A binder for this site on RlpA, the endolytic peptidoglycan transglycosylase of Neisseria meningitidis serogroup A, faced a mixed chemical problem. Charged side chains lay among aromatic rings and glycines, and any polar group stripped of water by the binder would need a new partner. The starting binder was a nanobody, and numbering here runs sequentially along each chain. All structures and all changes in binding came from computation, not experiment.

Target sequence: DAVVRAEKLHASANRSYKVAGKRYTPKNQVAEFTQTGNASWYGGRFHGRKTSGGERYDMNAFTAAHKTLPIPSYVRVTNTKNGKSVIVRVNDRGPFHGNRIIDVSKAAAQKLGFVNQGTAHVKIEQIVPGQSAPVAENKDIFIDLKSFGTEHEAQAYLNQAAQNLASSASNPNLSVEKRRYEYVVKMGPFASQERAAEAEAQARGMVRAVLTAG

Starting nanobody: QVQLQESGGGLVQPGGSLRLSCAASGFTFSSYDMSWVRQAPGEGREWVSGIKADGGITDYADSVKGRFTIARDNVKNTLYLLMDSLKSDDTAVYYCAKLDPLGRGGAQDDYDSWGQGTQVTVSS

Backbone model:
Amino acid sequence: DAVVRAEKLHASANRSYKVAGKRYTPKNQVAEFTQTGNASWYGGRFHGRKTSGGERYDMNAFTAAHKTLPIPSYVRVTNTKNGKSVIVRVNDRGPFHGNRIIDVSKAAAQKLGFVNQGTAHVKIEQIVPGQSAPVAENKDIFIDLKSFGTEHEAQAYLNQAAQNLASSASNPNLSVEKRRYEYVVKMGPFASQERAAEAEAQARGMVRAVLTAG
Amino acid sequence: QVQLQESGGGLVQPGGSLRLSCAASGFTFSSYDMSWVRQAPGEGREWVSGIKADGGITDYADSVKGRFTIARDNVKNTLYLLMDSLKSDDTAVYYCAKLDPLGRGGAQDDYDSWGQGTQVTVSS
């Protein structure tokens, strides 16, 4: 996680700006904010380039780009597919291509478990320094177990996952969702990150893999 | 009028090698980052490798690192993927893709132009 600090907003990076003819007006204060949408990550070839906030992108740090959140500020990013989360420091602007809400550092995408897939559906929650723990309950938490190019293979995977879960105390709903380029087997909804993480481990057999790893 | 045309795919046995080429036209090839992206039968698209416009930085998916080499020839406007030690899991259609200048390369939507793909089949 990034270490959350109360920081003075950057003098120029929070001014209104244009990209490709579209105007963006960044927020002028750190306040409660929640957004859901798709995330991606910076390719390694961007390492060392200056961000909008003047800092250099470090692919090993937990940072992110957002179109309008204050720079610097902190968000909790939760991958709704697998329930993993990380706190990142917003220090850059974008993404400006595609229909994504946030691009995270490579390290953040690795911790969120989506670097190989390239994108993930996420929930982001602005952290306001000095507040109590954020709301832990989220009724819309889903876990994406795996994606496929055909519905047939997705359904076969769903059937196997259901067999794995049939012997467990949890009994989450499984479904196949058609997305723009793929079919995704997903599980949920879950009431909390903790319940989602437990169910994911059972579905993927992660507990067994951890017990047998040397 | 951006055009990307892949070639060099085919049928090979496990452990074999192939070299893919992507001929580029209709844009200033040397000004754009490029990637290879593949789609296996029944699966979603998977980013394979990327290369900076000047060729100075390359990056690879973990699944191909050490076996695949991306390269570019900015004089001939051609992108390459040298594939060694091929496995059955490498069976896919391989696409050449041009990075949108505003994209960061992690997502498929960051690429504004795609070739039609070349089939690579690895089977015994």

In the starting model, Arg104 of the binder's CDR3 loop lay against target Tyr42 and Phe46 and formed salt bridges with target Asp92 and Asp103. Binder Asp33, Asp59 and Asp110 paired with target Arg45, Lys106 and Arg100, respectively, while binder Asp100 and Ala107 hydrogen-bonded to target His97 and Ser40.

## Trial 1

Glutamine in place of Ala107, in CDR3, was predicted to be severely damaging. The alanine backbone had hydrogen-bonded to target Ser40, whereas the variant could not be placed reliably on the target. The longer side chain may have lacked room. The starting design remained the running best.

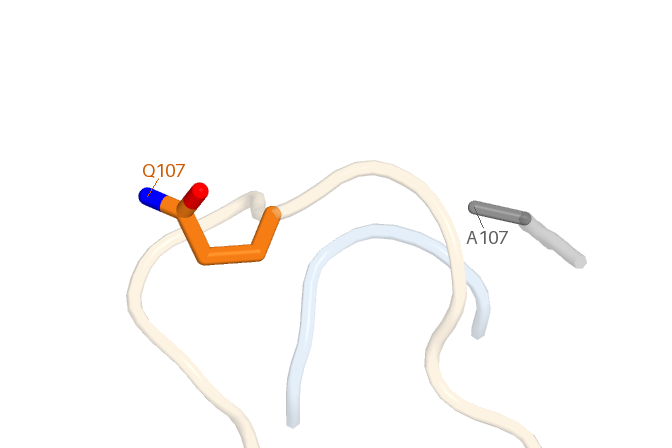
Glutamine (orange) in place of Ala107 (gray), with the old binder laid onto the new pose and no target residue (blue in other close-ups) near enough to draw. Each close-up shows one of several predicted models, with close polar atoms joined by dashes; only those that persist from model to model count as bonds in the text.

## Trial 2

Lysine in place of Leu102, also in CDR3, was predicted to be advantageous. Leucine had only grazed target His97, but lysine rested against it, perhaps because its long, flexible chain reached farther. Binder Lys52, Leu99 and Gly103 also gained contacts with target Arg45. This variant became the running best.

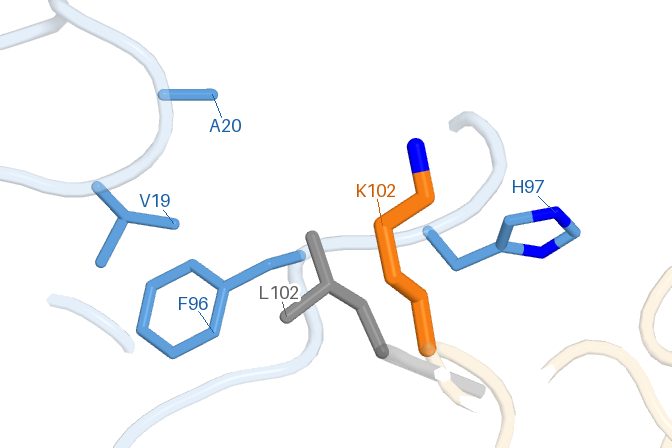
Lysine in place of Leu102, with target Val19, Ala20, Phe96 and His97.

## Trial 3

In CDR2, tyrosine in place of Ile57 was predicted to be damaging and was dropped. Isoleucine had lain against target Arg45. Tyrosine instead met target His47, Glu200, Ala201 and Arg204, while binder Gly103 and Asp110 lost hydrogen bonds. The new contacts apparently did not repay those lost.

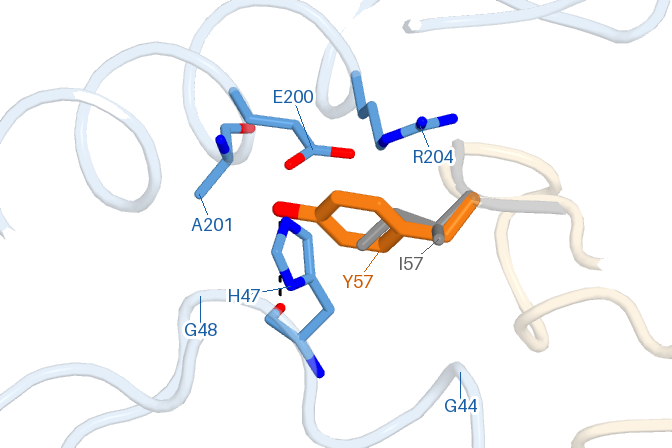
Tyrosine in place of Ile57, with target His47, Glu200, Ala201 and Arg204, and the old binder laid onto the new pose.

## Trial 4

Phenylalanine in place of Ile57 was predicted to be damaging. This ring also left target Arg45, settling against target His47, Met59, Gln193 and Ala197, and binder Glu46 lost its hold on target Asn116. Tyrosine's hydroxyl was therefore unlikely to have been the whole problem. The running best kept isoleucine.

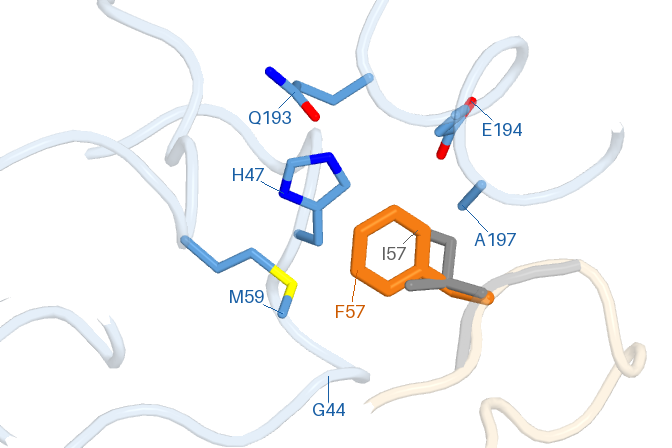
Phenylalanine in place of Ile57, with target His47, Met59, Gln193 and Ala197, and the old binder laid onto the new pose.

## Trial 5

Alanine in place of Gly103, in CDR3, was predicted to be damaging and was not kept. The backbone hydrogen bond to target Arg45 survived, and alanine added contact with target His97. These contacts did not explain the result.

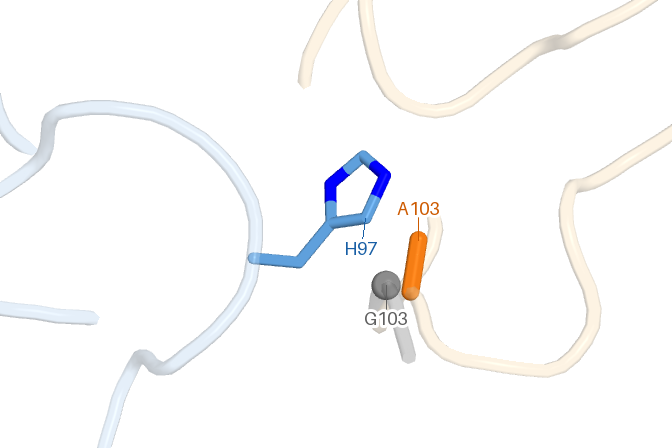
Alanine in place of Gly103, with target His97.

## Trial 6

Serine in place of Gly56, phenylalanine in place of Ile57 and methionine in place of Gly106 were together predicted to be advantageous. In CDR2, position 56 made no lasting contact before or after, while Phe57 now stayed on target Arg45 and added target Gly44 and Met59. In CDR3, Met106 kept glycine's backbone hydrogen bond with target Trp41, gained one to target Ser40, and nestled against target Trp41 and Gly43. Binder Arg104 lost its salt bridge to target Asp103 but hydrogen-bonded to target Tyr42.

Methionine's pliable, nonpolar chain suits an aromatic neighbor, though this trial could not assign credit to one edit. All three entered the running best.

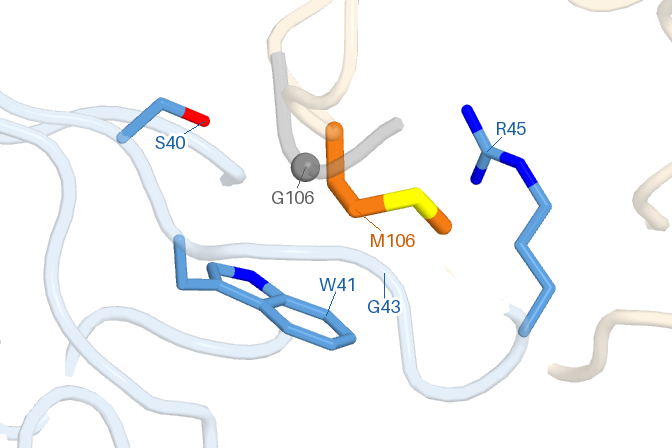
Methionine in place of Gly106, with target Ser40, Trp41, Gly43 and Arg45.

## Trial 7

Asparagine in place of Lys102, alanine in place of Gly103 and glycine in place of Met106 made a combination predicted to be severely damaging. Position 102 only brushed target His97 either way, and Ala103 engaged target Arg45 and His97. Gly106 retained just the backbone bond with target Trp41. Losing methionine's packing plausibly contributed, but alanine had already been unfavorable alone. The set was discarded.

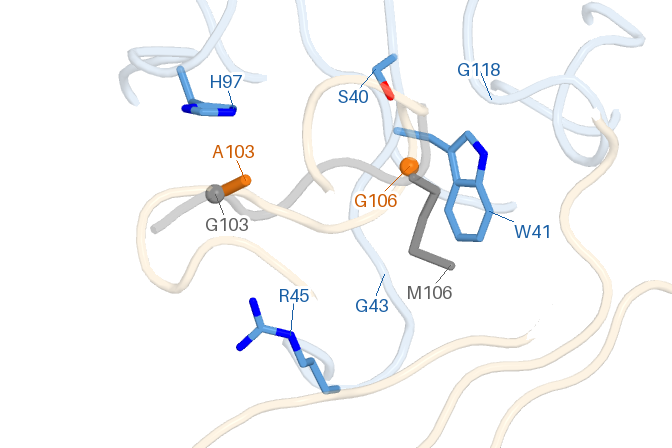
Glycine in place of Met106 and alanine in place of Gly103, with target Ser40, Trp41, Arg45 and His97.

## Trial 8

In CDR1, glutamine in place of Asp33 was predicted to be highly damaging. Aspartate had formed a salt bridge with target Arg45. Glutamine still touched that residue and hydrogen-bonded to its backbone, but a neutral amide apparently could not substitute for the charge pair. Aspartate stayed.

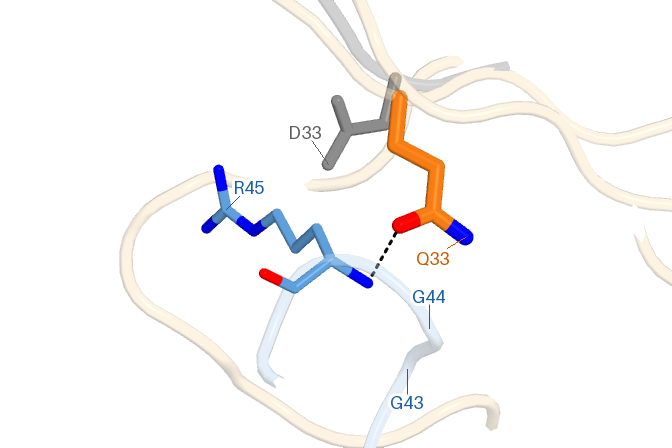
Glutamine in place of Asp33, with target Gly43, Gly44 and Arg45.

## Trial 9

Lysine in place of Arg104, glutamine in place of Gly105 and tyrosine in place of Met106 were jointly predicted to be severely damaging, and none was kept. The original segment had followed target Ser40 through Gly43 and paired with target Asp92. No dependable model of the new complex emerged, so the harm could not be traced to a particular edit.

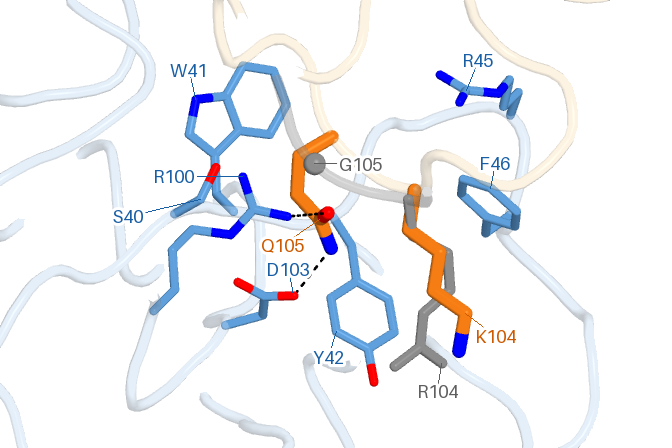
Lysine in place of Arg104 and glutamine in place of Gly105, with target Trp41, Tyr42, Phe46 and Asp103.

## Trial 10

Proline in place of Asp33 was predicted to be damaging and was set aside. Contact with target Arg45 persisted without the salt bridge. Proline cost less than glutamine had, but both results suggested that the negative charge mattered.

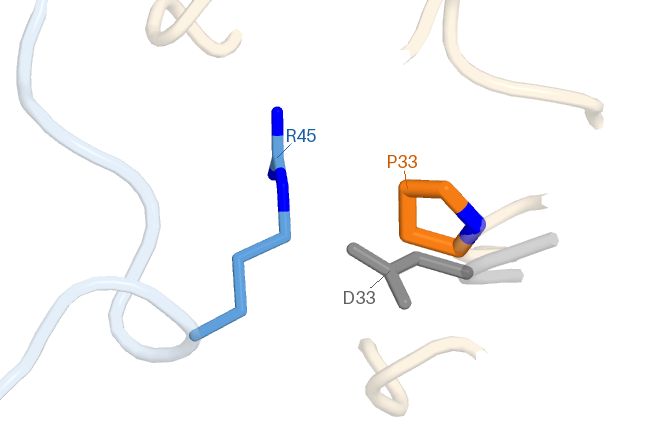
Proline in place of Asp33, with target Arg45.

## Trial 11

Phenylalanine in place of Lys102, glutamine in place of Gly103 and valine in place of Ala107 were predicted to be very damaging as a group. Positions 102 and 103 had touched the target only lightly, while Ala107 had bonded to target Ser40. The variant had no trustworthy placement, possibly because added bulk disturbed CDR3. The running best was unchanged.

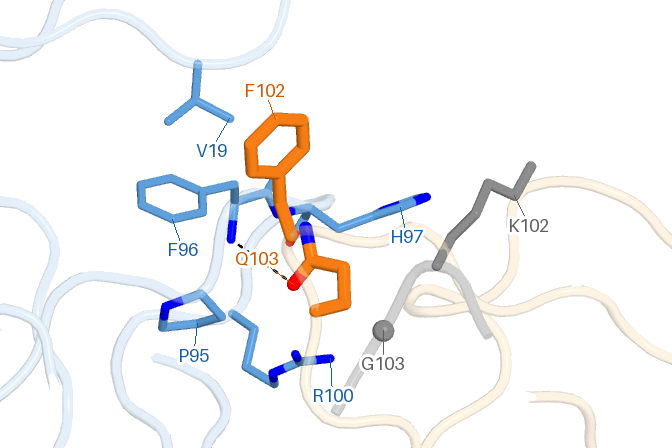
Glutamine in place of Gly103 and phenylalanine in place of Lys102, with target Pro95, Phe96, His97 and Arg100.

## Trial 12

Threonine in place of Asp109, in CDR3, was predicted to be advantageous and joined the running best. Aspartate had formed a salt bridge with target Arg100, which threonine scarcely reached, so the contacts did not account for the gain. Since binder Asp110 also paired with that arginine, a second carboxylate may have been dispensable.

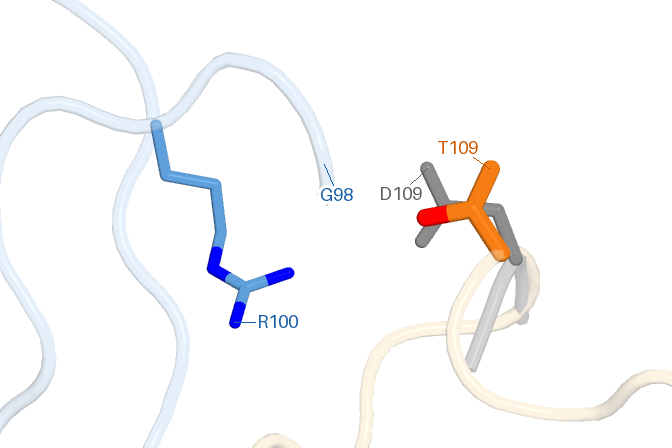
Threonine in place of Asp109, with target Gly98 and Arg100.

## Trial 13

Threonine in place of Gly105, asparagine in place of Ala107 and glutamate in place of Thr109 were together predicted to be severely damaging and were dropped. Gly105 had skimmed target Ser40, Trp41 and nearby residues, Ala107 had bonded to that serine, and Thr109 had grazed target Arg100. The new arrangement was too uncertain to read, though crowding at the two small positions was a possible cause.

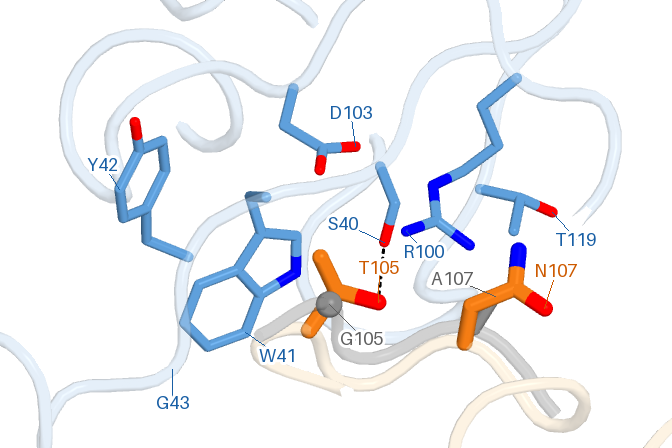
Threonine in place of Gly105 and asparagine in place of Ala107, with target Ser40, Trp41, Arg100 and Thr119.

## Trial 14

Serine in place of Met106 was predicted to be highly damaging. Serine touched target Trp41 and hydrogen-bonded to its backbone, but lacked methionine's contacts with target Ser40 and Gly43. Binder Trp47 also lost its packing against target Val115 and Asn116. This single edit supported a role for methionine's larger nonpolar surface, and methionine was retained.

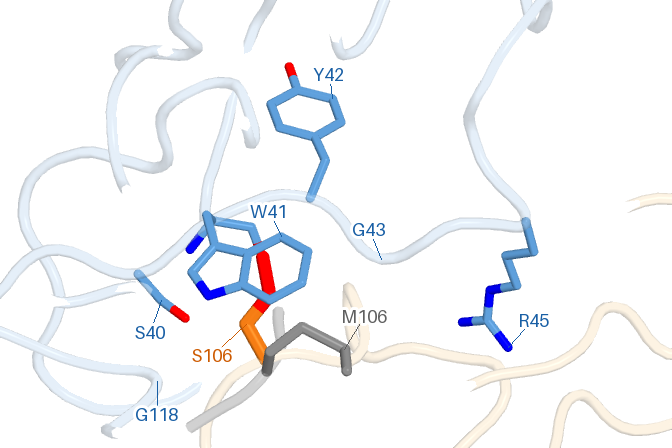
Serine in place of Met106, with target Ser40, Trp41, Tyr42 and Gly43.

## Trial 15

In CDR2, tyrosine in place of Lys52 was predicted to be severely damaging. Lysine had sat near the like charge of target Arg49, whereas tyrosine hydrogen-bonded to the backbone of target Gly44 and Arg45. However, binder Phe57 parted from target Arg45, and binder Lys102 from target His97. A locally attractive edit seemed to have unsettled contacts elsewhere, and lysine stayed.

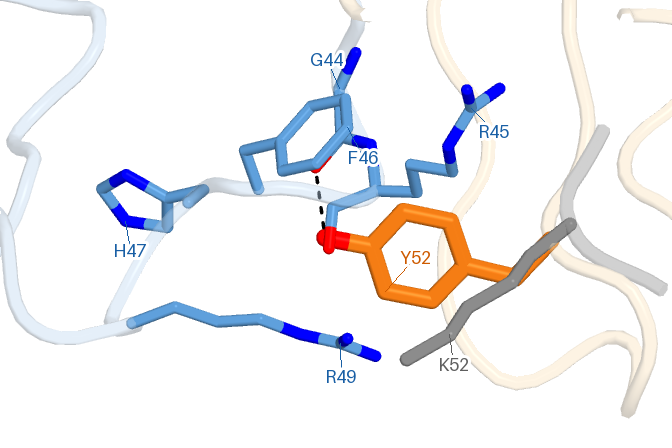
Tyrosine in place of Lys52, with target Gly44, Arg45 and Arg49.

## Trial 16

Leucine in place of Phe57, glutamate in place of Arg104 and tyrosine in place of Ala107 formed a set predicted to be very damaging. The old residues had engaged target Arg45, Asp92 and Ser40, respectively, and the variant found no convincing position. Reversing the charge facing target Asp92 was a plausible cause, though it was not isolated. None was carried forward.

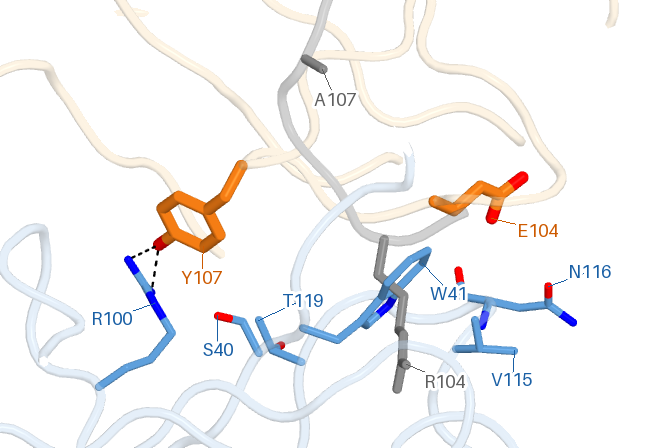
Glutamate in place of Arg104 and tyrosine in place of Ala107, with target Ser40, Trp41, Arg100 and Asn116, and the old binder laid onto the new pose.

## Trial 17

Tryptophan in place of Arg104 was predicted to be severely damaging. Arginine had lain against target Tyr42 and Phe46, paired with target Asp92, and hydrogen-bonded to target Tyr42, Gly43 and Arg93. With tryptophan, no reliable complex was obtained. A flat ring without arginine's charge and spread of hydrogen-bond donors apparently did not suffice, and arginine remained.

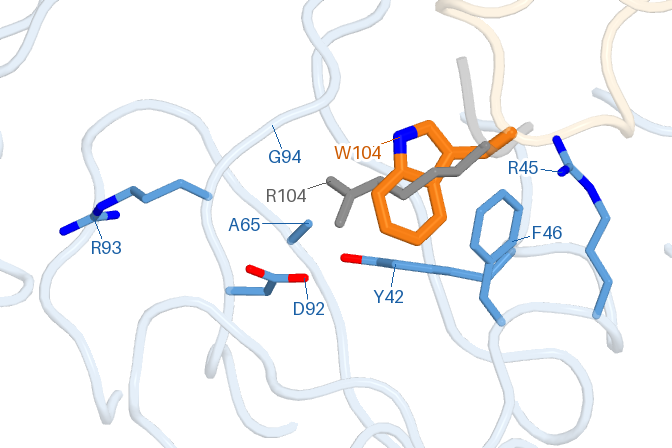
Tryptophan in place of Arg104, with target Tyr42, Phe46, Asp92 and Arg93.

## Trial 18

Glutamine in place of Phe57 was predicted to be tolerated, with essentially no change. Glutamine kept contact with target Arg45 and traded the ring's packing on target Gly44 and Met59 for hydrogen bonds to the backbone of target Arg45 and His47. The binder shifted, its Asp33 gaining a salt bridge with target Arg49 and its Glu46 leaving target Asn116. Gains and losses seemed to balance, and the running best kept phenylalanine.

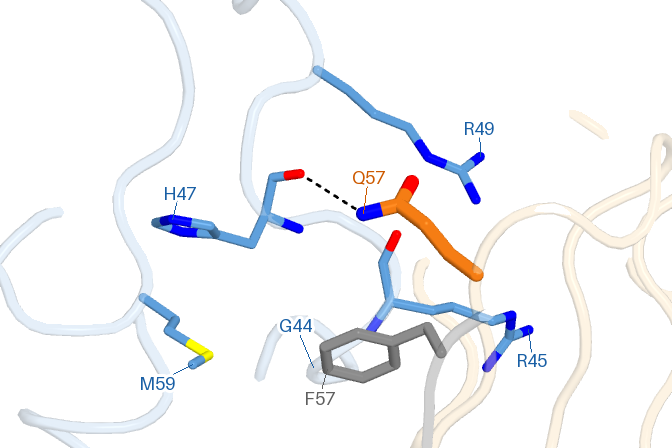
Glutamine in place of Phe57, with target Gly44, Arg45, His47, Arg49 and Met59.

## The final design

The overall best came from trial 12. It carried serine in place of Gly56, phenylalanine in place of Ile57, lysine in place of Leu102, methionine in place of Gly106 and threonine in place of Asp109. Together these were predicted to be highly advantageous over the start, with a confidently modelled interface.

Final nanobody: QVQLQESGGGLVQPGGSLRLSCAASGFTFSSYDMSWVRQAPGEGREWVSGIKADGSFTDYADSVKGRFTIARDNVKNTLYLLMDSLKSDDTAVYYCAKLDPKGRGMAQTDYDSWGQGTQVTVSS

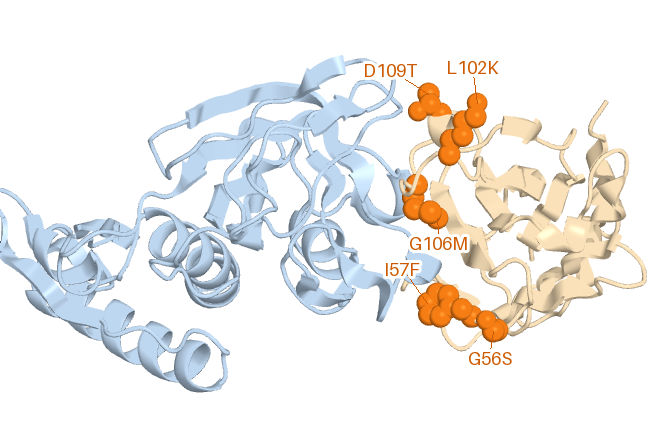
The whole final complex, with the target pale blue, the binder pale orange and side chains that differ from the start as orange spheres.

The predictions favored a binder centered on CDR3, with arginine at 104 to meet the target's aromatic rings and Asp92, and methionine at 106 against target Trp41. They also favored aspartate at 33 opposite target Arg45, lysine over leucine at 102, and threonine over aspartate at 109. Binder Asp59 and Asp110 supplied further salt bridges, and framework Glu46 and Trp47 held target Asn116, although none of these was tested. Position 57 depended on context, accepting phenylalanine or glutamine in the final background.

The predictions argued against neutralizing binder Asp33, shortening Met106, replacing Arg104 or putting tyrosine at 52. They favored keeping Gly103 and Ala107 small, and probably Gly105, which was changed only alongside other edits. Extra contacts alone were a poor guide to predicted binding, especially when they displaced existing ones.